# Mutating a minibinder against a bacterial plasmid stabilization system protein

The target was a bacterial plasmid stabilization system protein.

Target sequence: MERVSYHRLARRELNEAAQYYESESPCLGAAFLDEVEHCTQAIANFPEAAPLITETIRRRLLLRFPYALLYTIKSDRVRVLAVMNLKRRPMYWVGRE

Starting binder sequence: QNEAVRNAVRIFMEILYAALGIDPEDEDAKRLYSLIQENVTDYDEFEAKVEAAFTPEEEEALENAESDEEAFAILSAVFERALA

Modelled complex:
Amino acid sequence: MERVSYHRLARRELNEAAQYYESESPCLGAAFLDEVEHCTQAIANFPEAAPLITETIRRRLLLRFPYALLYTIKSDRVRVLAVMNLKRRPMYWVGRE
Amino acid sequence: QNEAVRNAVRIFMEILYAALGIDPEDEDAKRLYSLIQENVTDYDEFEAKVEAAFTPEEEEALENAESDEEAFAILSAVFERALA
Repeated sequence: MERVSYHRLARRELNEAAQYYESESPCLGAAFLDEVEHCTQAIANFPEAAPLITETIRRRLLLRFPYALLYTIKSDRVRVLAVMNLKRRPMYWVGRE
Repeated sequence: QNEAVRNAVRIFMEILYAALGIDPEDEDAKRLYSLIQENVTDYDEFEAKVEAAFTPEEEEALENAESDEEAFAILSAVFERALA
């Protein structure tokens, strides 16, 4: 129901991850993107279902990949702030809006 | 070599259209996609040029676009600068 937009840096992170996985094995980048799309649709349908990690930012984990979507809810829009690699230090996304 | 570049461009454009809510089956989206595939020989250079071509004003306008037509006009201008 809610519209979804990606922060520019989140879009870059998504592309970097997809390019990396596809370089590792044929179709692996496509599988990653399919799961991201599924998670994005779930967020759009149920924006408040994922737990808050700050006062405003929610985190939804992917099932098959060590990544999470970090997002906020603004008016009638969901804004994805980061496509977070869970194997990196947290908080590199602080300050994004 | 050319296949790897085409595949990387495909992934980049798929993500961009999805992030902006653009239907990849839209005739203008297909034309832009074909134009880019015809003109890109080095993916890393292409990505760097596209990311550098976006302005903060265009990013905001894309987020606030009310139609695919409006969003696509902005994208076309960005890619024209990036491919120049």

All structures and binding outcomes described here were computed rather than measured.

## Candidate 1: A19I+E59D

With A19I+E59D, predicted affinity increased, and this candidate became the running best. In binder helix 1, I19 lay against target Y6 and R11, as alanine had. In helix 4, the shorter D59 kept the salt bridge to target R8. Elsewhere, binder E47 gained a salt bridge to target R12, and binder F54 settled against target R8. Fuller packing by isoleucine may have helped, but neither mutation was tested alone.

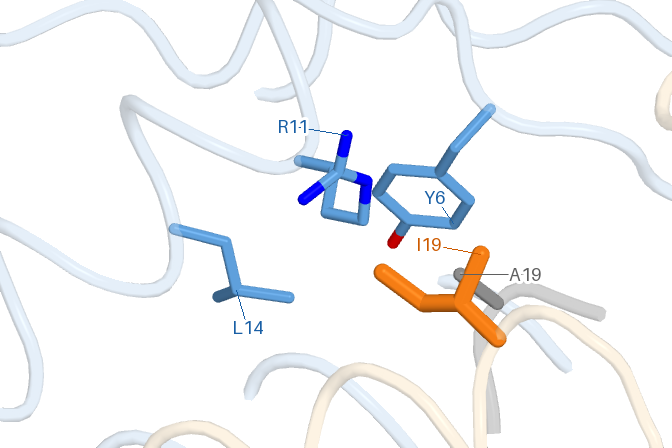
Binder A19I beside target Y6, R11 and L14, with the old side chain gray, the new one orange and target residues blue. Each close-up shows one of several predicted models, with close polar atoms joined by dashes; the text counts only contacts that most of the models share.

## Candidate 2: R10K+D23P

R10K+D23P was predicted to be strongly deleterious. Neither binder R10 in helix 1 nor D23 in a loop had touched the target consistently, yet the candidate could not be placed on it reliably. The contacts did not explain this, although proline may have distorted the loop.

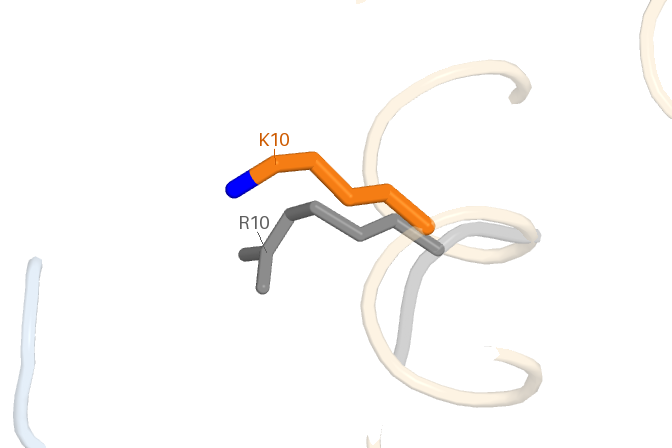
Binder R10K, overlaid on the earlier pose, with no target residue close enough to draw.

## Candidate 3: I15W+N64W

Predicted affinity decreased sharply with I15W+N64W. Binder I15, in helix 1, had nestled against target L14, N15 and L33, whereas binder N64, in helix 4, had only grazed target R77. No dependable binding mode emerged, possibly because tryptophan was too bulky for the site that isoleucine had filled.

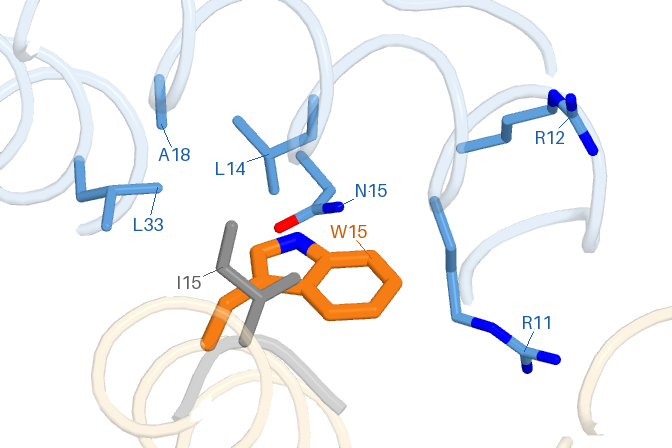
Binder I15W among target L14, N15, A18 and L33.

## Candidate 4: I19R+E51L

I19R+E51L was predicted to be severely damaging. Binder I19 had rested on target Y6 and R11, and E51, in binder helix 3, had formed salt bridges with target R8, R11 and R12. The new contacts were uncertain, but adding a positive charge and removing a negative one probably suited this arginine-rich surface poorly.

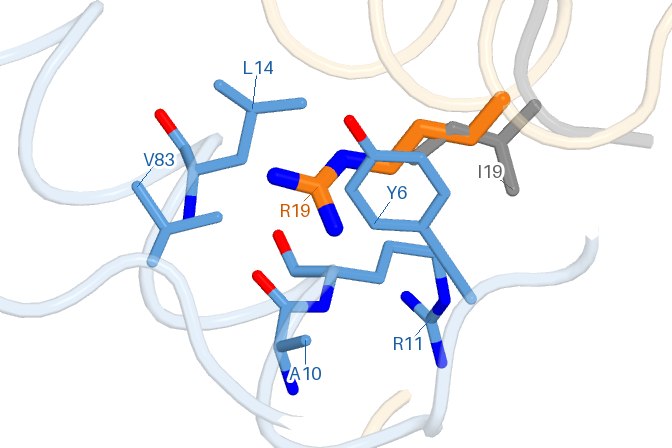
Binder I19R, overlaid on the earlier pose, near target Y6, R11 and L14.

## Candidate 5: Y43I+E51R+A65G

Y43I+E51R+A65G greatly decreased predicted affinity. Y43, in binder helix 3, had hydrogen-bonded to target N15 and Q19, which an isoleucine side chain cannot do. Binder E51R reversed a charge facing the target arginines, while binder loop residue A65 had merely brushed target R3. Lost hydrogen bonds or repulsion could explain why no convincing complex emerged.

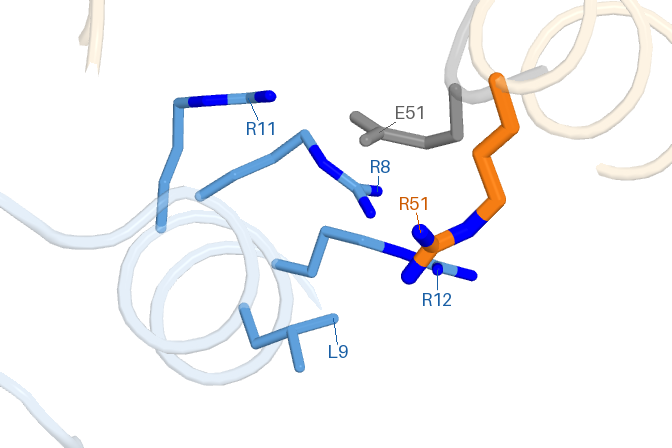
Binder E51R, overlaid on the earlier pose, near target R8, R11 and R12.

## Candidate 6: I22V+E51K

The pair I22V+E51K was predicted to be highly deleterious. Binder loop residue I22 had made no lasting target contact, whereas lysine at binder position 51 replaced an acid paired with target arginines. Repulsion was the likelier cause, although the candidate's placement was too uncertain to confirm it.

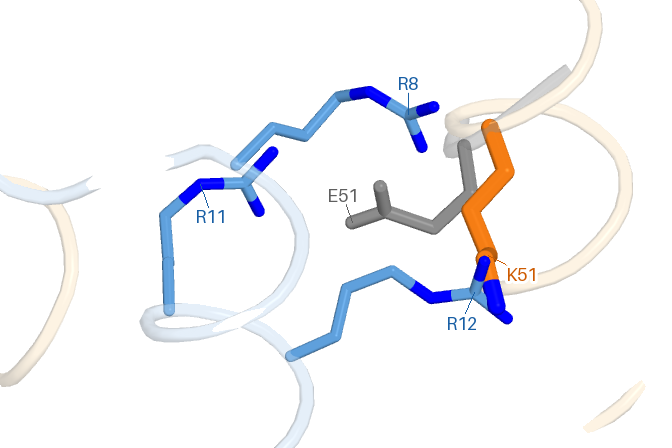
Binder E51K, superimposed on the earlier pose, beside target R8, R11 and R12.

## Candidate 7: N64M+S67K

Predicted affinity decreased with N64M+S67K. Binder N64 had lightly touched target R77, but methionine found no regular partner, and binder loop position 67 had none before or after. Farther away, F12 in binder helix 1 lost its packing against target N15, suggesting an indirect effect on the interface.

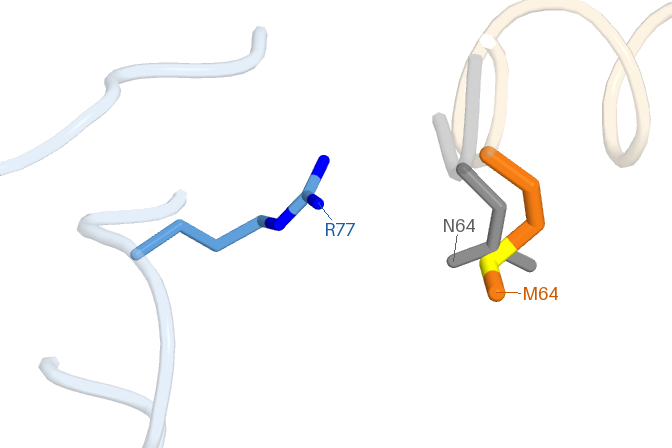
Binder N64M near target R77.

## Candidate 8: F12I+L16Q+I19E

F12I+L16Q+I19E was predicted to be very damaging. Along binder helix 1, F12 had leaned on target N15, L16 on target R11, and I19 on target Y6 and R11. The candidate had no well-defined bound position. Making this hydrophobic face more polar probably cost packing, even though glutamate could in principle pair with arginine.

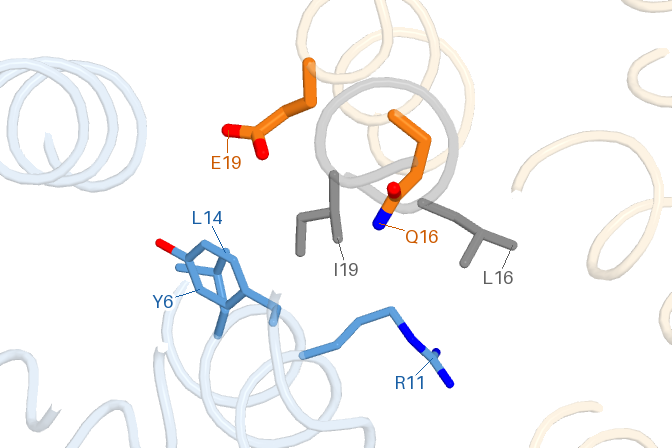
Binder I19E and L16Q, overlaid on the earlier pose, with target Y6, R11 and L14.

## Candidate 9: E51D+D59F+E63Y

A large decrease in predicted affinity followed E51D+D59F+E63Y. Binder E51 and D59 had engaged the target's helical arginines, and E63, in binder helix 4, had made a salt bridge to target R79 and a backbone hydrogen bond to target R77. New contacts could not be assigned, but shortening one acid and replacing the others with aromatics probably eroded charge complementarity.

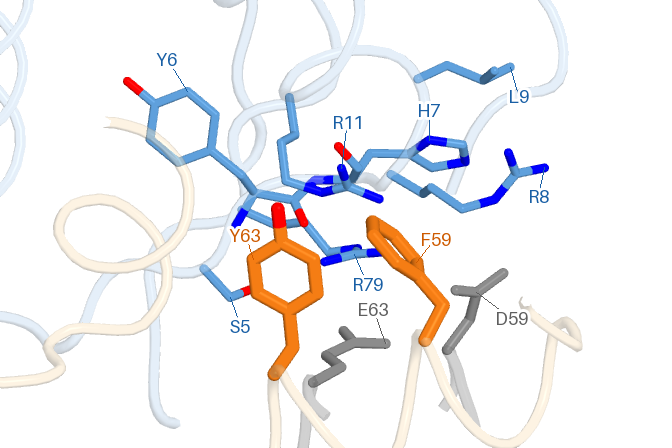
Binder E63Y and D59F, overlaid on the earlier pose, near target S5, R8, R11 and R79.

## Candidate 10: F12W+L16Y+F54I

F12W+L16Y+F54I was predicted to be markedly deleterious. Binder F12, L16 and loop residue F54 had lain against target N15, R11 and R8, respectively. No reliable complex was obtained. The larger rings may have crowded helix 1, or isoleucine may have filled the space at position 54 poorly.

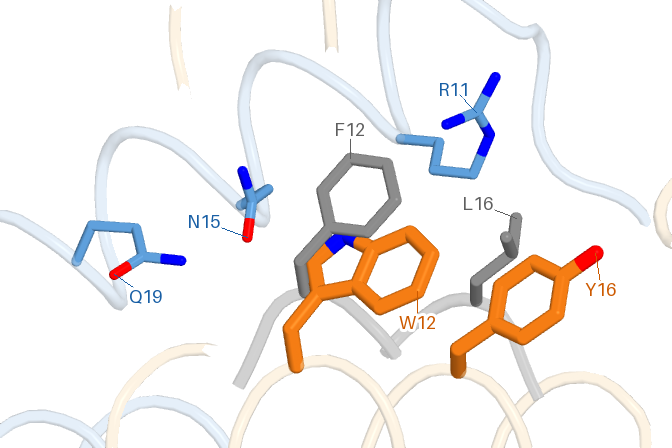
Binder F12W and L16Y, superimposed on the earlier pose, with target R11, N15 and Q19.

## Candidate 11: I11N+A65E

With I11N+A65E, predicted affinity decreased steeply. In helix 1, binder I11 had packed against target Q19 and E22, while binder A65 had scarcely reached target R3. The new arrangement was unresolved. Polar side chains also offer nonpolar carbon surfaces, which asparagine may have covered less well than isoleucine.

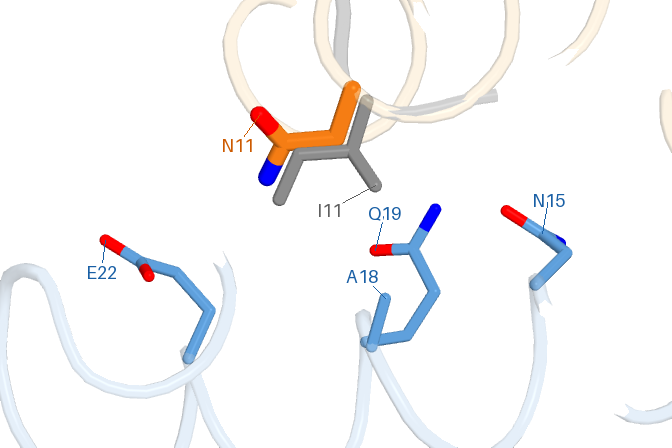
Binder I11N, overlaid on the earlier pose, beside target N15, A18, Q19 and E22.

## Candidate 12: E47W+F54H+D59Q

The combination E47W+F54H+D59Q was predicted to be strongly damaging. It removed the charges through which binder E47, in helix 3, and D59 had paired with target R12 and R8, respectively, and made the binder ring beside target R8 more polar. Without a trustworthy bound structure, these effects could not be separated.

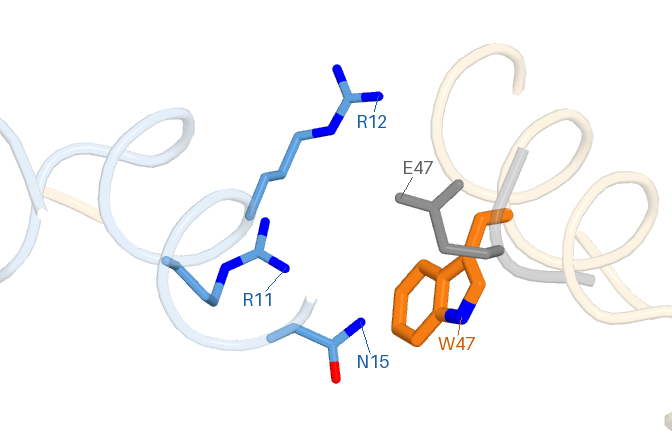
Binder E47W, overlaid on the earlier pose, near target R11, R12 and N15.

## Candidate 13: A8L+F54W+A65L

A8L+F54W+A65L decreased predicted affinity substantially. Binder A8, in helix 1, had made a backbone hydrogen bond to target Q19, binder F54 had contacted target R8, and binder A65 had skimmed target R3. Every replacement added bulk, so crowding could explain the lack of a clear binding mode.

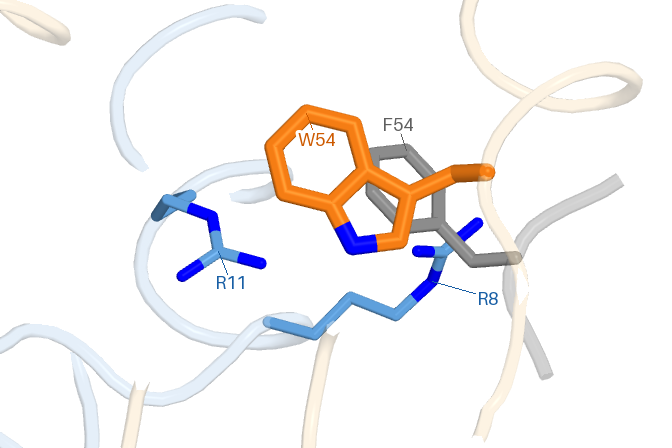
Binder F54W beside target R8 and R11.

## Candidate 14: A8G+D59E

A8G+D59E was predicted to be severely deleterious. Neither the hydrogen bond from binder A8 to target Q19 nor the salt bridge from binder D59 to target R8 could be traced in the uncertain new model. Glutamate had formed that bridge in the starting design, so suspicion fell on glycine, which tends to destabilize helices, but its effect was not isolated.

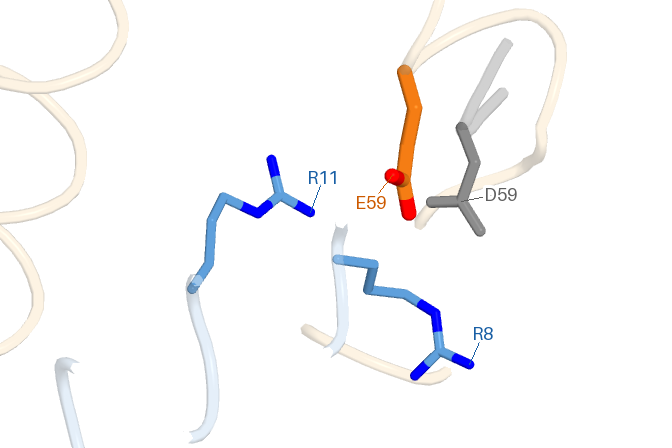
Binder D59E beside target R8 and R11.

## Candidate 15: E51P+D59M+N64D

Predicted affinity decreased greatly with E51P+D59M+N64D. Binder positions 51 and 59 lost the acids that had paired with target arginines, and proline may also have disrupted helix 3. No credible complex emerged, so an acid at binder position 64, previously just within reach of target R77, apparently did not compensate.

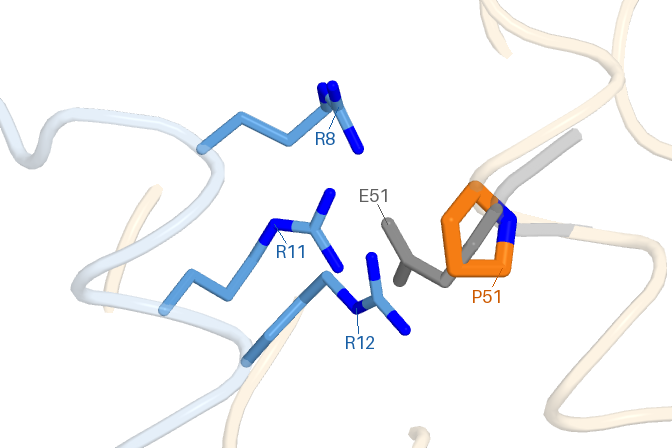
Binder E51P, superimposed on the earlier pose, near target R8, R11 and R12.

## Candidate 16: F12S+Y43H+E63L

F12S+Y43H+E63L was predicted to be highly damaging. Binder F12 had covered target N15, binder Y43 had hydrogen-bonded to target N15 and Q19, and binder E63 had paired with target R79. The new geometry was unclear, but serine's small size, histidine's shorter reach and leucine's lack of charge could each have contributed.

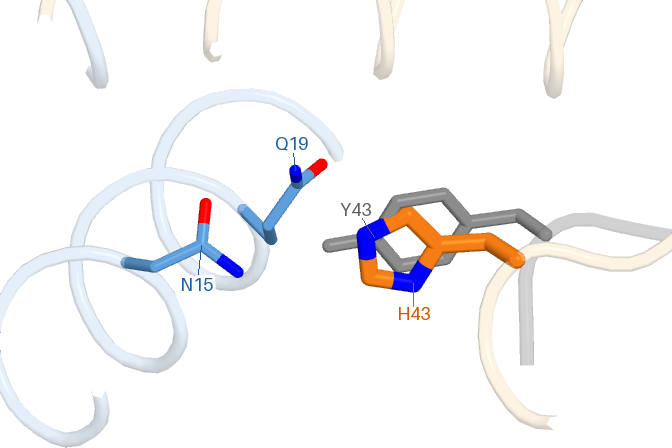
Binder Y43H, overlaid on the earlier pose, with target N15 and Q19.

## Candidate 17: E14R+E47A+E58D

E14R+E47A+E58D was predicted to be beneficial and became the running best. In helix 1, binder E14 had lacked a stable partner, whereas R14 lay against target L33 and formed salt bridges with target D34 and E37. Binder A47 gave up the salt bridge to target R12, and position 58, in binder helix 4, still made no consistent contact.

Elsewhere, binder N7 gained a hydrogen bond to target E22. Binder E51 lost its bridge to target R12 but gained a backbone hydrogen bond to target R8, against which binder F54 no longer packed. Charge reversal beside an acidic patch plausibly drove the improvement, although E14R was not tested alone.

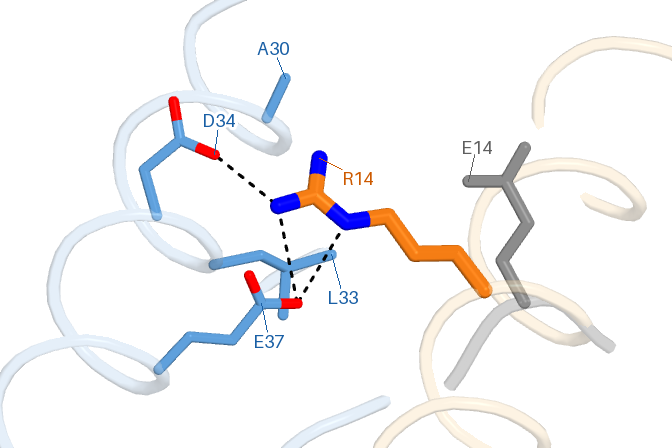
Binder E14R beside target A30, L33, D34 and E37.

## The resulting design

Candidate 17 was the best overall, carrying E14R+A19I+E47A+E58D+E59D, and its predicted affinity was far higher than that of the starting design.

Final binder sequence: QNEAVRNAVRIFMRILYAILGIDPEDEDAKRLYSLIQENVTDYDEFAAKVEAAFTPEDDEALENAESDEEAFAILSAVFERALA

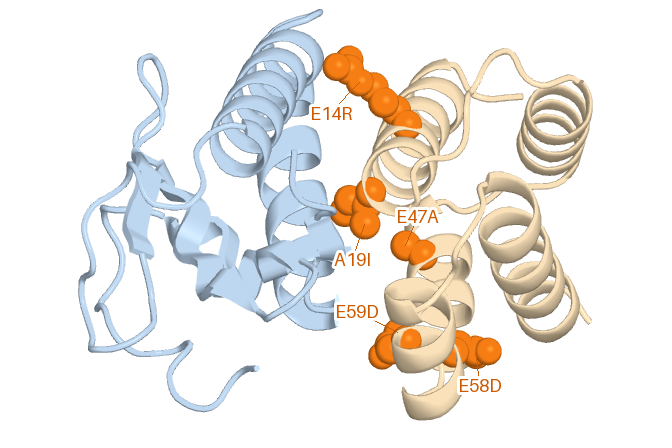
The whole final complex, with the target pale blue, the binder pale orange and side chains that differ from the start as orange spheres.

## What this target wants from a binder

The predictions favored a hydrophobic face on binder helix 1, with I11, I15, L16 and I19 covering target Y6, R11, L14, N15, A18, Q19, E22 and L33. Hydrogen bonds bordered this face, from binder N7 to target E22, from the backbone contact at small binder A8 to target Q19, and from binder Y43 to target N15 and Q19.

They also favored locally matched charges: binder acids E51, D59 and E63 opposite target R11, R8 and R79, respectively, and binder R14 opposite target D34 and E37. Binder F54 added aromatic packing against target R11, while salt bridges to target R12 appeared dispensable.

Because mutations always came in groups, the cautions remain inferences. The predictions disfavored candidates that put polar or bulky aromatic residues on the aliphatic face, replaced binder Y43 or F54, removed the acids at binder positions 51, 59 and 63, or introduced glycine or proline into a helix.